# Nanobody mutations at the interface with XisI

The target is the XisI protein from Oscillatoriales: MDKLVKYREIVKSILTRYYEFDKEQPSPGVEPFIAFDEARDHYFWLQVGWDQTGRTCGSTVYIRLYDGKVWIEEDLTEDGITKDLLKAGIPQQDLVLGFQHPRERFLTEVV

The starting binder is a 122-residue nanobody: EVQLVESGGGVVQPGGSLRLSCAASGFISRYSMVYWYRQAAGIERELIASIFNSGFTYYVDSVKGRFTISRDNSENTMYLQMNSLRAEDTGLYYCASDDLRNARRGDSYEYWGQGTLVTVSS

This is the structural model for those sequences.
């Protein structure tokens, strides 16, 4: 099996797991969504609505596949979703914290 | 609280098979992920297989094609079928479950069994 096919299935499964939990135990005023562009490898778990701090409209997690690796472009979860991706079988060398400046990524991506 | 108990370990010859079971004492939610880990003497515990609530499975290369992870929600039991066993498969096998508590915090509870020993020797 092509590793990218595996990575797509893992990413979709992880984000769907969070989405389904969130959807069935909702925060008042906020609705979760998932949006997957599988042709271009962009995967979103979104929150839309109004909470006690005001407008919420954006990604909680944004992951993309690029250059043979899984890029975590945004992760607003407190404990992070990297642990879930590792446990699901994406090796650490293929995970990139895309929200870090390129000079600081070398710990996740060996240069 | 969920408690996990492994069974099915033992001594087996190379090329043999074992089926490990992991029984849960409580409800395991449909949001759980289930893992099998193994630990050989003097080595850190390693993930070897995972199964999602969706039924999607993952295996590390060293066991792929030989081991099959599964779950039976009606019996609250998870399984690891191990075929074509090799000496390097010897070790303690742990099941673990990671169950979501708060999605937006990424917060989950992690439950572990006590392990069951598998010895592959001629």
């Amino acid at each position: 099996m092509d590793k990218l096919v595996k990575y797509r299935e893992i990413v979709k499964s992880i984000l769907t797991r969070y989405y389904e939990f969130d959807k069935e135990q909702p925060s008042p005023g906020v609705e979760p969504f998932i949006a997957f562009d599988e042709a271009r490898d962009h995967y979103f778990w979104l929150q839309v609505g109004w909470d006690q701090t005001g407008r919420t409209c954006g990604s909680t997690v944004y992951i993309r596949l690029y250059d043979g690796k899984v890029w975590i472009e945004e992760d607003l979860t407190e404990d992070g979703i990297t642990k879930d991706l590792l446990k699901a079988g994406i090796p650490q060398q293929d995970l990139v914290l895309g929200f870090q400046h390129p000079r600081e990524r070398f710990l996740t991506e060996v240069v | 609280e969920v408690q996990l108990v492994e069974s099915g370990g033992g001594v087996v010859q190379p090329g043999g098979s074992l089926r490990l079971s992991c029984a849960a004492s409580g409800f395991i939610s449909r949001y759980s992920m289930v893992y099998w880990y193994r630990q050989a003497a003097g080595i850190e515990r390693e993930l070897i297989a995972s199964i999602f609530n969706s039924g999607f499975t993952y295996y590390v290369d060293s066991v792929k094609g030989r081991f099959t992870i599964s779950r039976d929600n009606s019996e609250n039991t998870m399984y690891l079928q191990m075929n074509s066993l090799r000496a390097e498969d010897t070790g303690l096998y742990y099941c673990a479950s990671d169950d979501l508590r708060n999605a937006r915090r990424g917060d989950s509870y992690e439950y572990w069994g006590q392990g069951t020993l598998v010895t592959v020797s001629s």

The site is mostly helical. The target offers nonpolar surface at Ile10, Ile14, Tyr18, Phe21 and Ala88, among charged residues such as Arg17, Asp22, Asp84 and Lys87, while a strand contributes Trp45 and Gln47. Numbering is sequential along each chain and follows no antibody scheme.

All structures and binding effects here are computed, not measured. Each mutant is compared with the parent sequence, meaning the best design up to that point.

## p.Ser32Pro

Given p.Ser32Pro in CDR1, predicted binding drops. The serine only grazes target Arg17, and the mutant cannot be placed reliably on the target. Proline restricts the backbone and removes its amide hydrogen, so it may distort the loop.

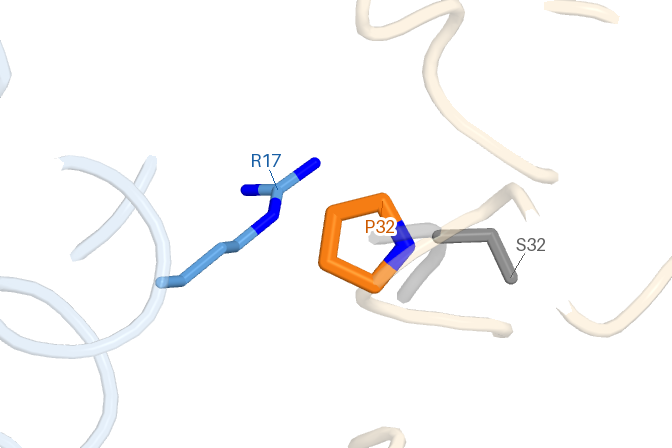
The p.Ser32Pro mutant laid onto the parent pose near target Arg17, with the old side chain gray, the new orange and the target blue. Throughout, dashed lines are the polar contacts of just the one model drawn; the text counts only contacts that most of the models share.

## p.Leu100Tyr

Mutant p.Leu100Tyr, in CDR3, has diminished binding in the model. Leucine rests against target Arg17, Tyr18 and Phe21, whereas tyrosine yields no dependable pose. Its larger ring may not fit there.

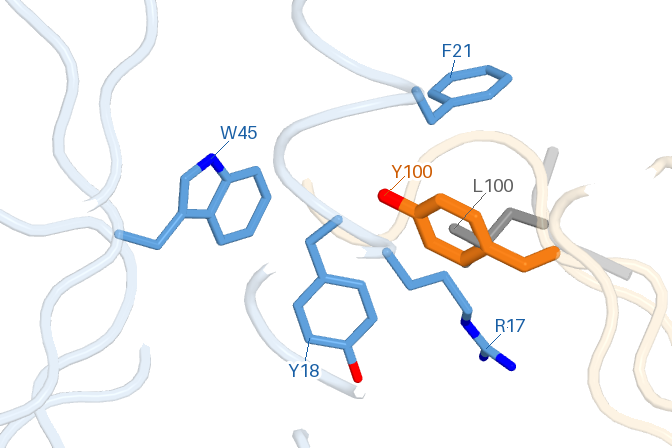
Mutation p.Leu100Tyr with target Arg17, Tyr18, Phe21 and Trp45.

## p.Leu100Lys

As a result of p.Leu100Lys, computed affinity decreases. The pose is again uncertain. Lysine would bring positive charge near target Arg17, and together the two substitutions suggest that this patch prefers a compact, nonpolar side chain.

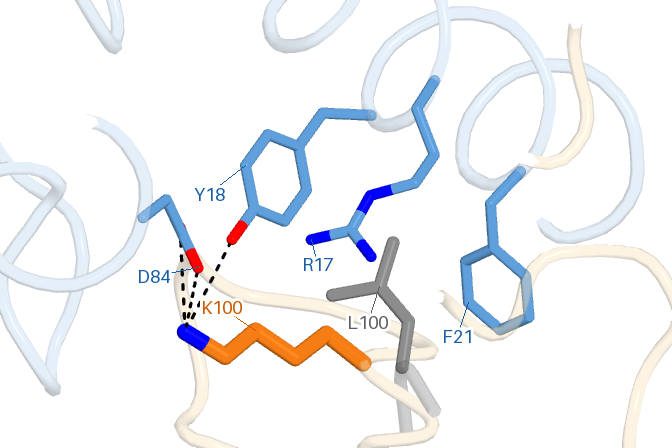
Mutation p.Leu100Lys with target Arg17, Tyr18, Phe21 and Asp84.

## p.Tyr58Trp

Given p.Tyr58Trp in CDR2, the model expects essentially unaltered binding. Tyrosine lies against target Lys6, Ala88 and Gly89, and tryptophan keeps all but Ala88. A different aromatic face apparently serves about as well.

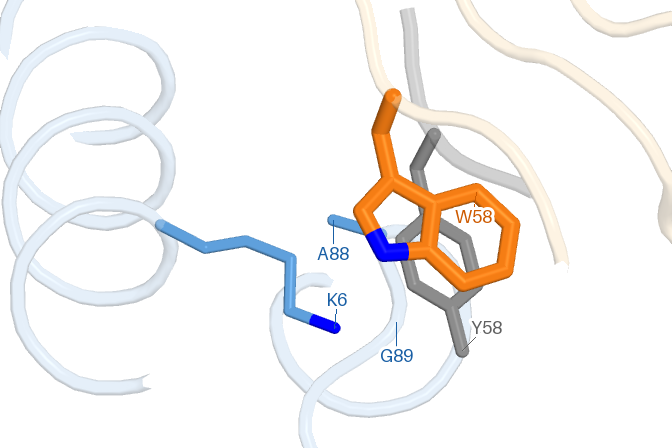
Mutation p.Tyr58Trp with target Lys6, Ala88 and Gly89.

## p.Glu110Asp

With p.Glu110Asp in CDR3, the mutant is expected to roughly equal the parent sequence. Both acids form a salt bridge with target Lys87, whose flexible side chain may accommodate the shorter partner.

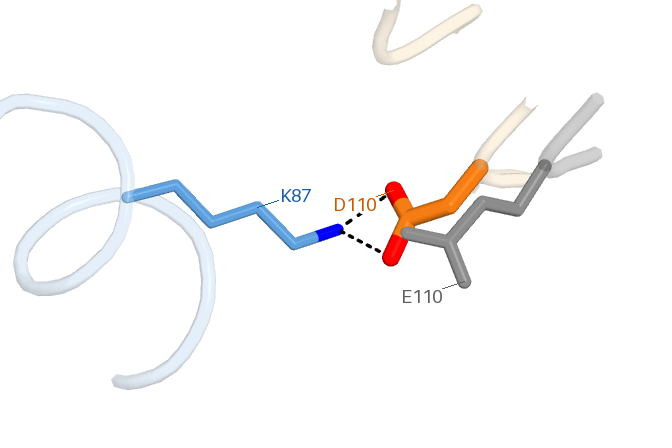
Mutation p.Glu110Asp with target Lys87.

## p.Asn102Phe

Predicted binding stays level given p.Asn102Phe in CDR3. Asparagine brushes target Phe21, and phenylalanine finds no lasting partner. Binder Arg101 gains contact with target Phe21 as binder Ala103 loses it, and binder Asp98 loses its bonds to target Arg17 and Lys87, without evident net cost.

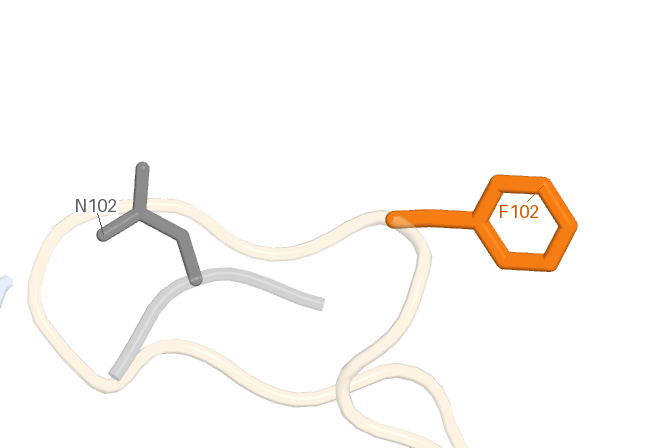
Mutation p.Asn102Phe, with the parent laid onto the new pose and no target residue near enough to draw.

## p.Phe52Leu

Mutant p.Phe52Leu, in CDR2, shows enhanced predicted binding. Phenylalanine contacts target Ile10, Ser13, Ile14 and Ala88, while leucine retains only Ala88, and binder Tyr58 loses target Lys6. These losses do not explain the gain, though a smaller side chain may sit more comfortably against the helices. This mutant becomes the parent sequence.

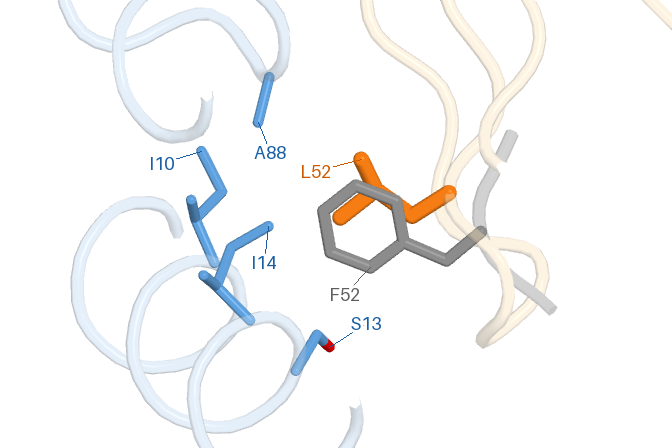
Mutation p.Phe52Leu with target Ile10, Ser13, Ile14 and Ala88.

## p.Arg104Glu

After p.Arg104Glu in CDR3, modelled affinity holds. Arginine's salt bridge with target Asp22 gives way to two neighboring negative charges, while a hydrogen bond to target Ser27 persists. Tolerance of this reversal suggests that the bridge contributes little overall.

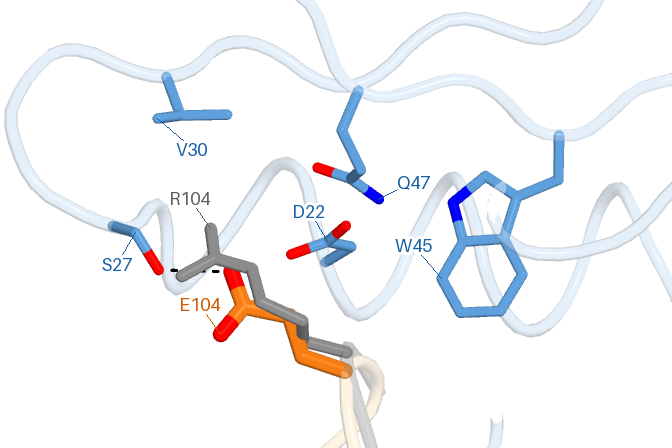
Mutation p.Arg104Glu with target Asp22, Ser27, Val30, Trp45 and Gln47.

## p.Tyr58Gln

Given p.Tyr58Gln, the model expects greatly diminished binding. Tyrosine covers target Ala88 and Gly89, and the glutamine mutant has no trustworthy pose. These small target residues probably suit a flat ring better than a flexible polar chain, consistent with the tolerance of tryptophan.

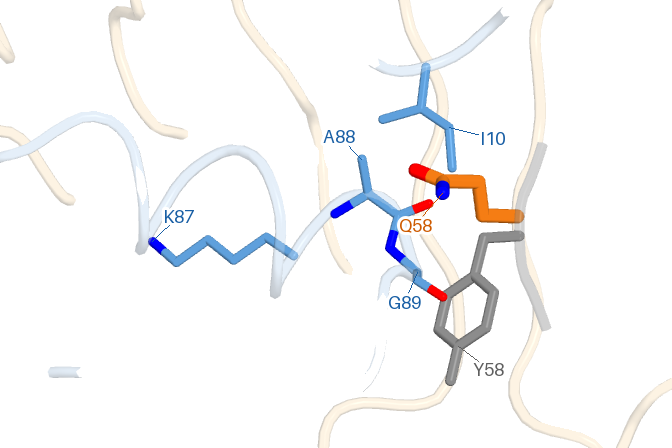
The p.Tyr58Gln mutant laid onto the parent pose, with target Ile10, Lys87, Ala88 and Gly89.

## p.Ser54Asp

With p.Ser54Asp in CDR2, the mutant is expected to surpass the parent sequence. Both residues hydrogen-bond to target Ser13, but a carboxylate may be the stronger acceptor. Binder Leu52 and Arg104 also gain contact with target Ile14 and Val30, respectively, while salt bridges to target Glu20 and Arg17 disappear, so the cause may not be purely local. The mutation is carried forward with Leu52.

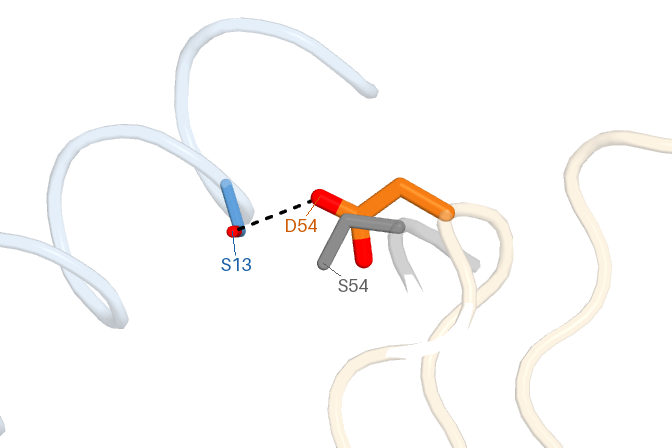
Mutation p.Ser54Asp with target Ser13.

## p.Phe56Leu

Predicted binding rises given p.Phe56Leu in CDR2. Either side chain leans on target Glu9 and Ile10. With leucine, the backbone of binder Thr57 gains a hydrogen bond to target Lys6, and binder Ala103 trades target Asp22 for Tyr18 and Trp45. Less bulk may let the loop settle against the helix. The parent sequence now carries Leu52, Asp54 and Leu56.

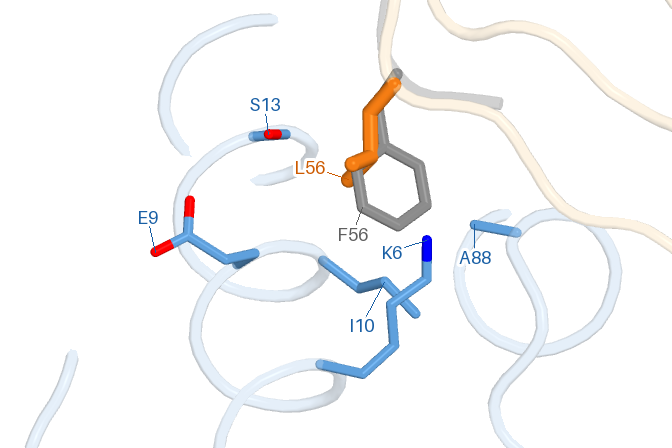
Mutation p.Phe56Leu with target Lys6, Glu9, Ile10, Ser13 and Ala88.

## p.Asp98Tyr

As a result of p.Asp98Tyr in CDR3, computed affinity decreases sharply. Aspartate forms a salt bridge with target Lys87, despite lying near target Asp84. Tyrosine contacts Asp84 and keeps the backbone hydrogen bond to target Arg17, but forfeits the bridge. Binder Met33 also shifts from target Ile14 and Arg17 to Lys87 and Ala88. Since p.Asn102Phe loses the same bridge harmlessly, crowding by the ring may be part of the cost.

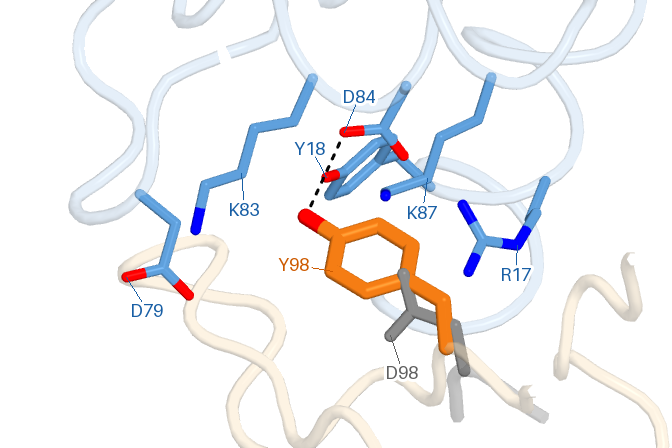
Mutation p.Asp98Tyr with nearby target residues, including Arg17, Asp84 and Lys87.

## p.Arg101Tyr

Given p.Arg101Tyr in CDR3, the model expects little change in binding. Arginine skims target Phe21 and Gln25, and tyrosine only skims Phe21, as befits a peripheral position.

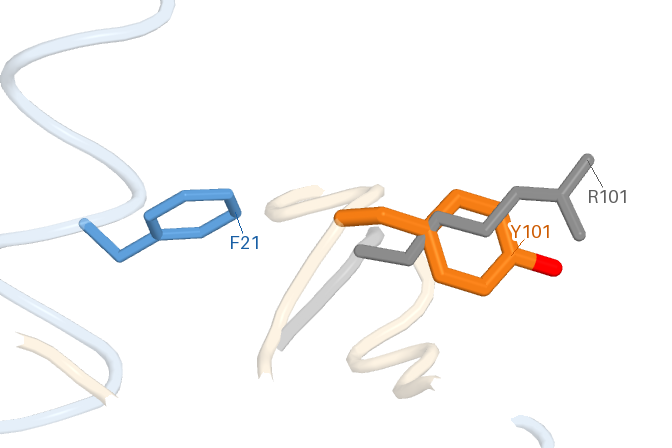
Mutation p.Arg101Tyr with target Phe21.

## p.Thr57Asn

With p.Thr57Asn in CDR2, the mutant is expected to fall short of the parent sequence. The backbone hydrogen bond to target Lys6 survives, so local contacts offer no explanation. Farther away, binder Asp98 loses its bridge to target Lys87. Threonine's branched side chain may help maintain the binder's shape.

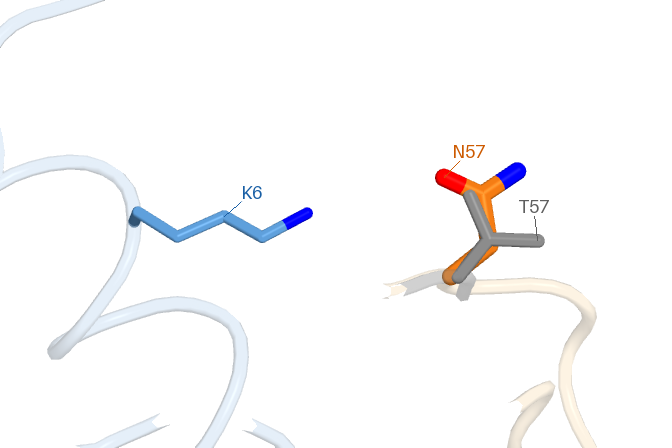
Mutation p.Thr57Asn with target Lys6.

## p.Thr57Trp

Predicted binding drops steeply given p.Thr57Trp. The backbone bond to target Lys6 again remains, and the large ring adds no target contact of its own. Both replacements lack threonine's branching next to the backbone, which fits a structural role without proving it.

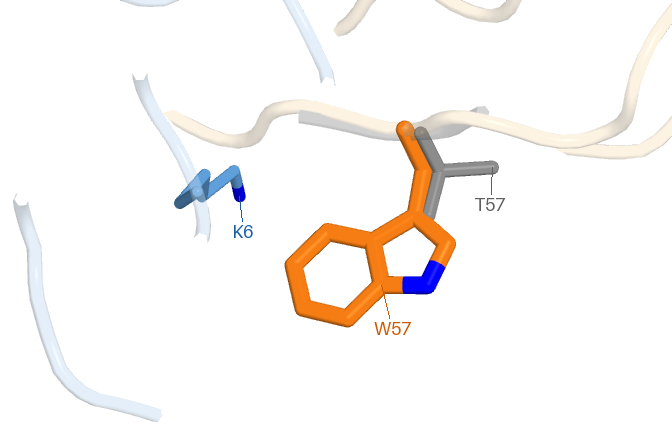
Mutation p.Thr57Trp with target Lys6.

## p.Asp99Gln

Mutant p.Asp99Gln, in CDR3, preserves modelled binding. Aspartate has only marginal contact with target Arg17, and glutamine has no consistent partner. Binder Arg105 gains bonds to target Glu78 while binder Thr57 loses its bond to target Lys6, changes that may offset each other.

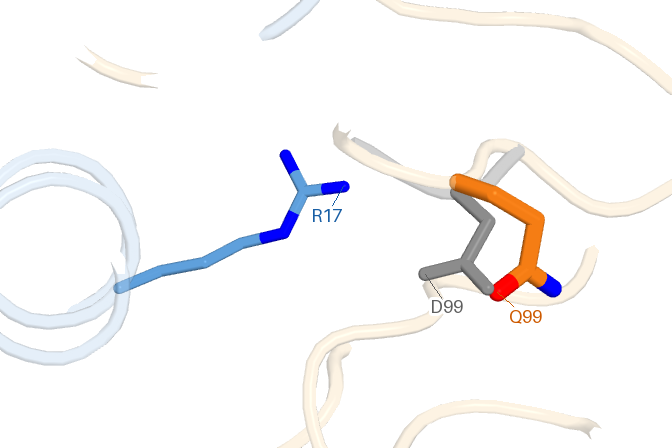
Mutation p.Asp99Gln with target Arg17.

## p.Leu52Trp

As a result of p.Leu52Trp, predicted affinity decreases. Tryptophan keeps leucine's contacts with target Ile14 and Ala88 and reaches Arg17 and Asp84, but binder Met33 loses target Ile14. As with phenylalanine, an aromatic residue touches more of the target yet ranks below leucine, suggesting limited room.

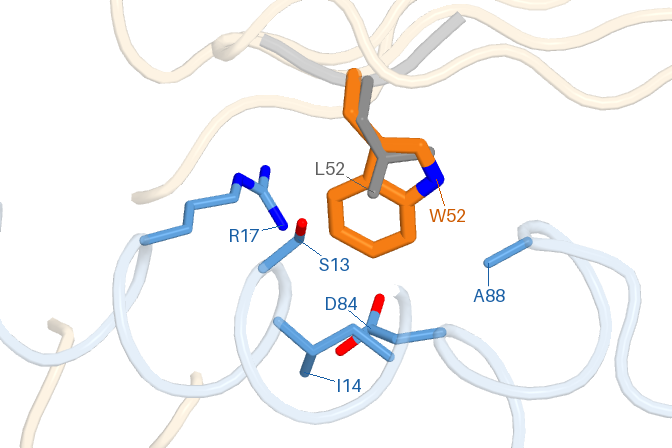
Mutation p.Leu52Trp with target Ser13, Ile14, Arg17, Asp84 and Ala88.

## p.Arg104Tyr

Given p.Arg104Tyr, the model expects much the same binding. Tyrosine retains contact with target Asp22, Trp45 and Gln47, replaces the Asp22 salt bridge with a hydrogen bond, and adds a backbone bond to target Glu78. As with glutamate, positive charge appears dispensable here.

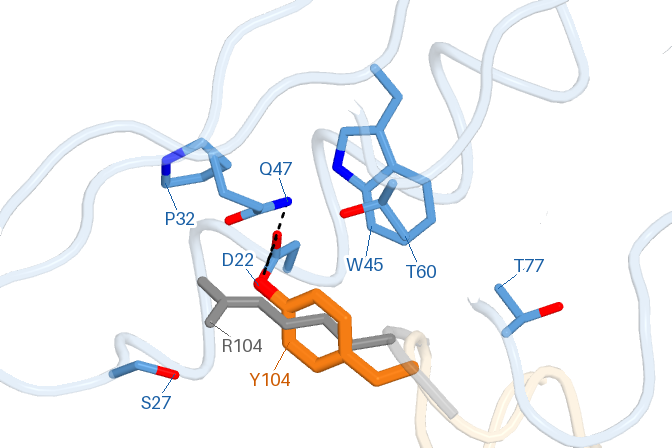
Mutation p.Arg104Tyr with nearby target residues, including Asp22, Ser27, Trp45 and Gln47.

## p.Tyr58Phe

With p.Tyr58Phe, the mutant is expected to roughly match the parent sequence. Both rings cover target Ala88 and Gly89, which suggests that the aromatic face matters and the hydroxyl adds little.

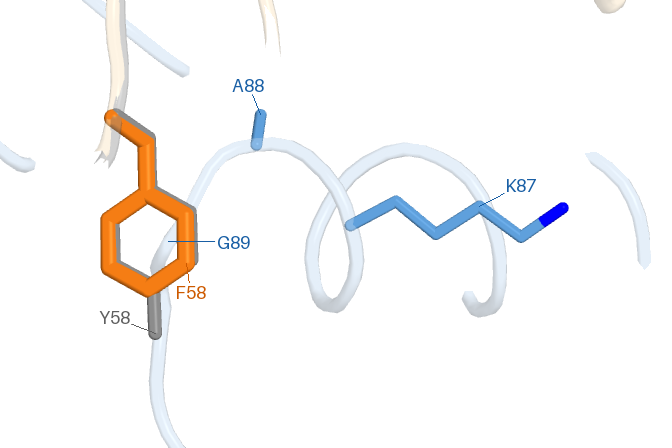
Mutation p.Tyr58Phe with target Lys87, Ala88 and Gly89.

## The design with p.Phe52Leu, p.Ser54Asp and p.Phe56Leu

The best design overall has this sequence: EVQLVESGGGVVQPGGSLRLSCAASGFISRYSMVYWYRQAAGIERELIASILNDGLTYYVDSVKGRFTISRDNSENTMYLQMNSLRAEDTGLYYCASDDLRNARRGDSYEYWGQGTLVTVSS

Its three mutations all lie in CDR2. It ranks far above the starting binder in predicted binding, and its interface is modelled with confidence.

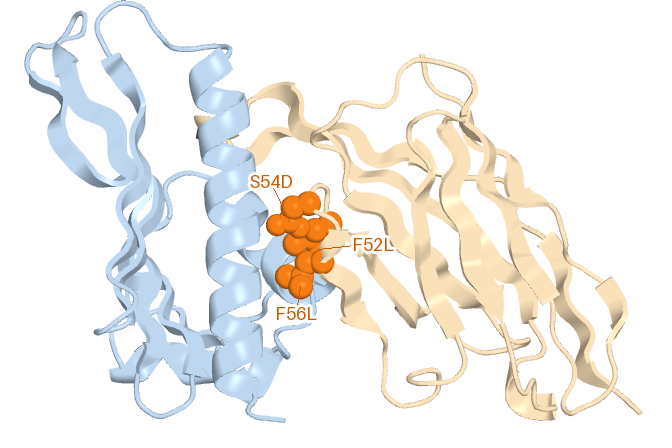
The final complex, with the target pale blue, the binder pale orange and the side chains from p.Phe52Leu, p.Ser54Asp and p.Phe56Leu as orange spheres.

## What XisI wants from a binder

In CDR2, the predictions favor leucine over the aromatic residues tried at binder positions 52 and 56, which face target Ile14 and Ala88, and Glu9 and Ile10, respectively. They also favor aspartate at 54 beside target Ser13, threonine at 57, and an aromatic ring at 58 over target Ala88 and Gly89.

In CDR3, they favor keeping Asp98 near target Lys87 and Leu100 against target Arg17, Tyr18 and Phe21. Binder positions 99, 101, 102, 104 and 110 accept the substitutions tried without clear gain. Binder Arg30, Tyr31, Met33, Tyr35, Leu47, Ser50 and Asn53 also contact the target, but their preferences are untested.

The predictions argue against proline at binder position 32, aromatic bulk at 52, 56, 57, 98 or 100, asparagine at 57, glutamine at 58 and lysine at 100. On this helical surface, they tend to favor a moderately sized side chain that fits, even where a larger one touches more of the target.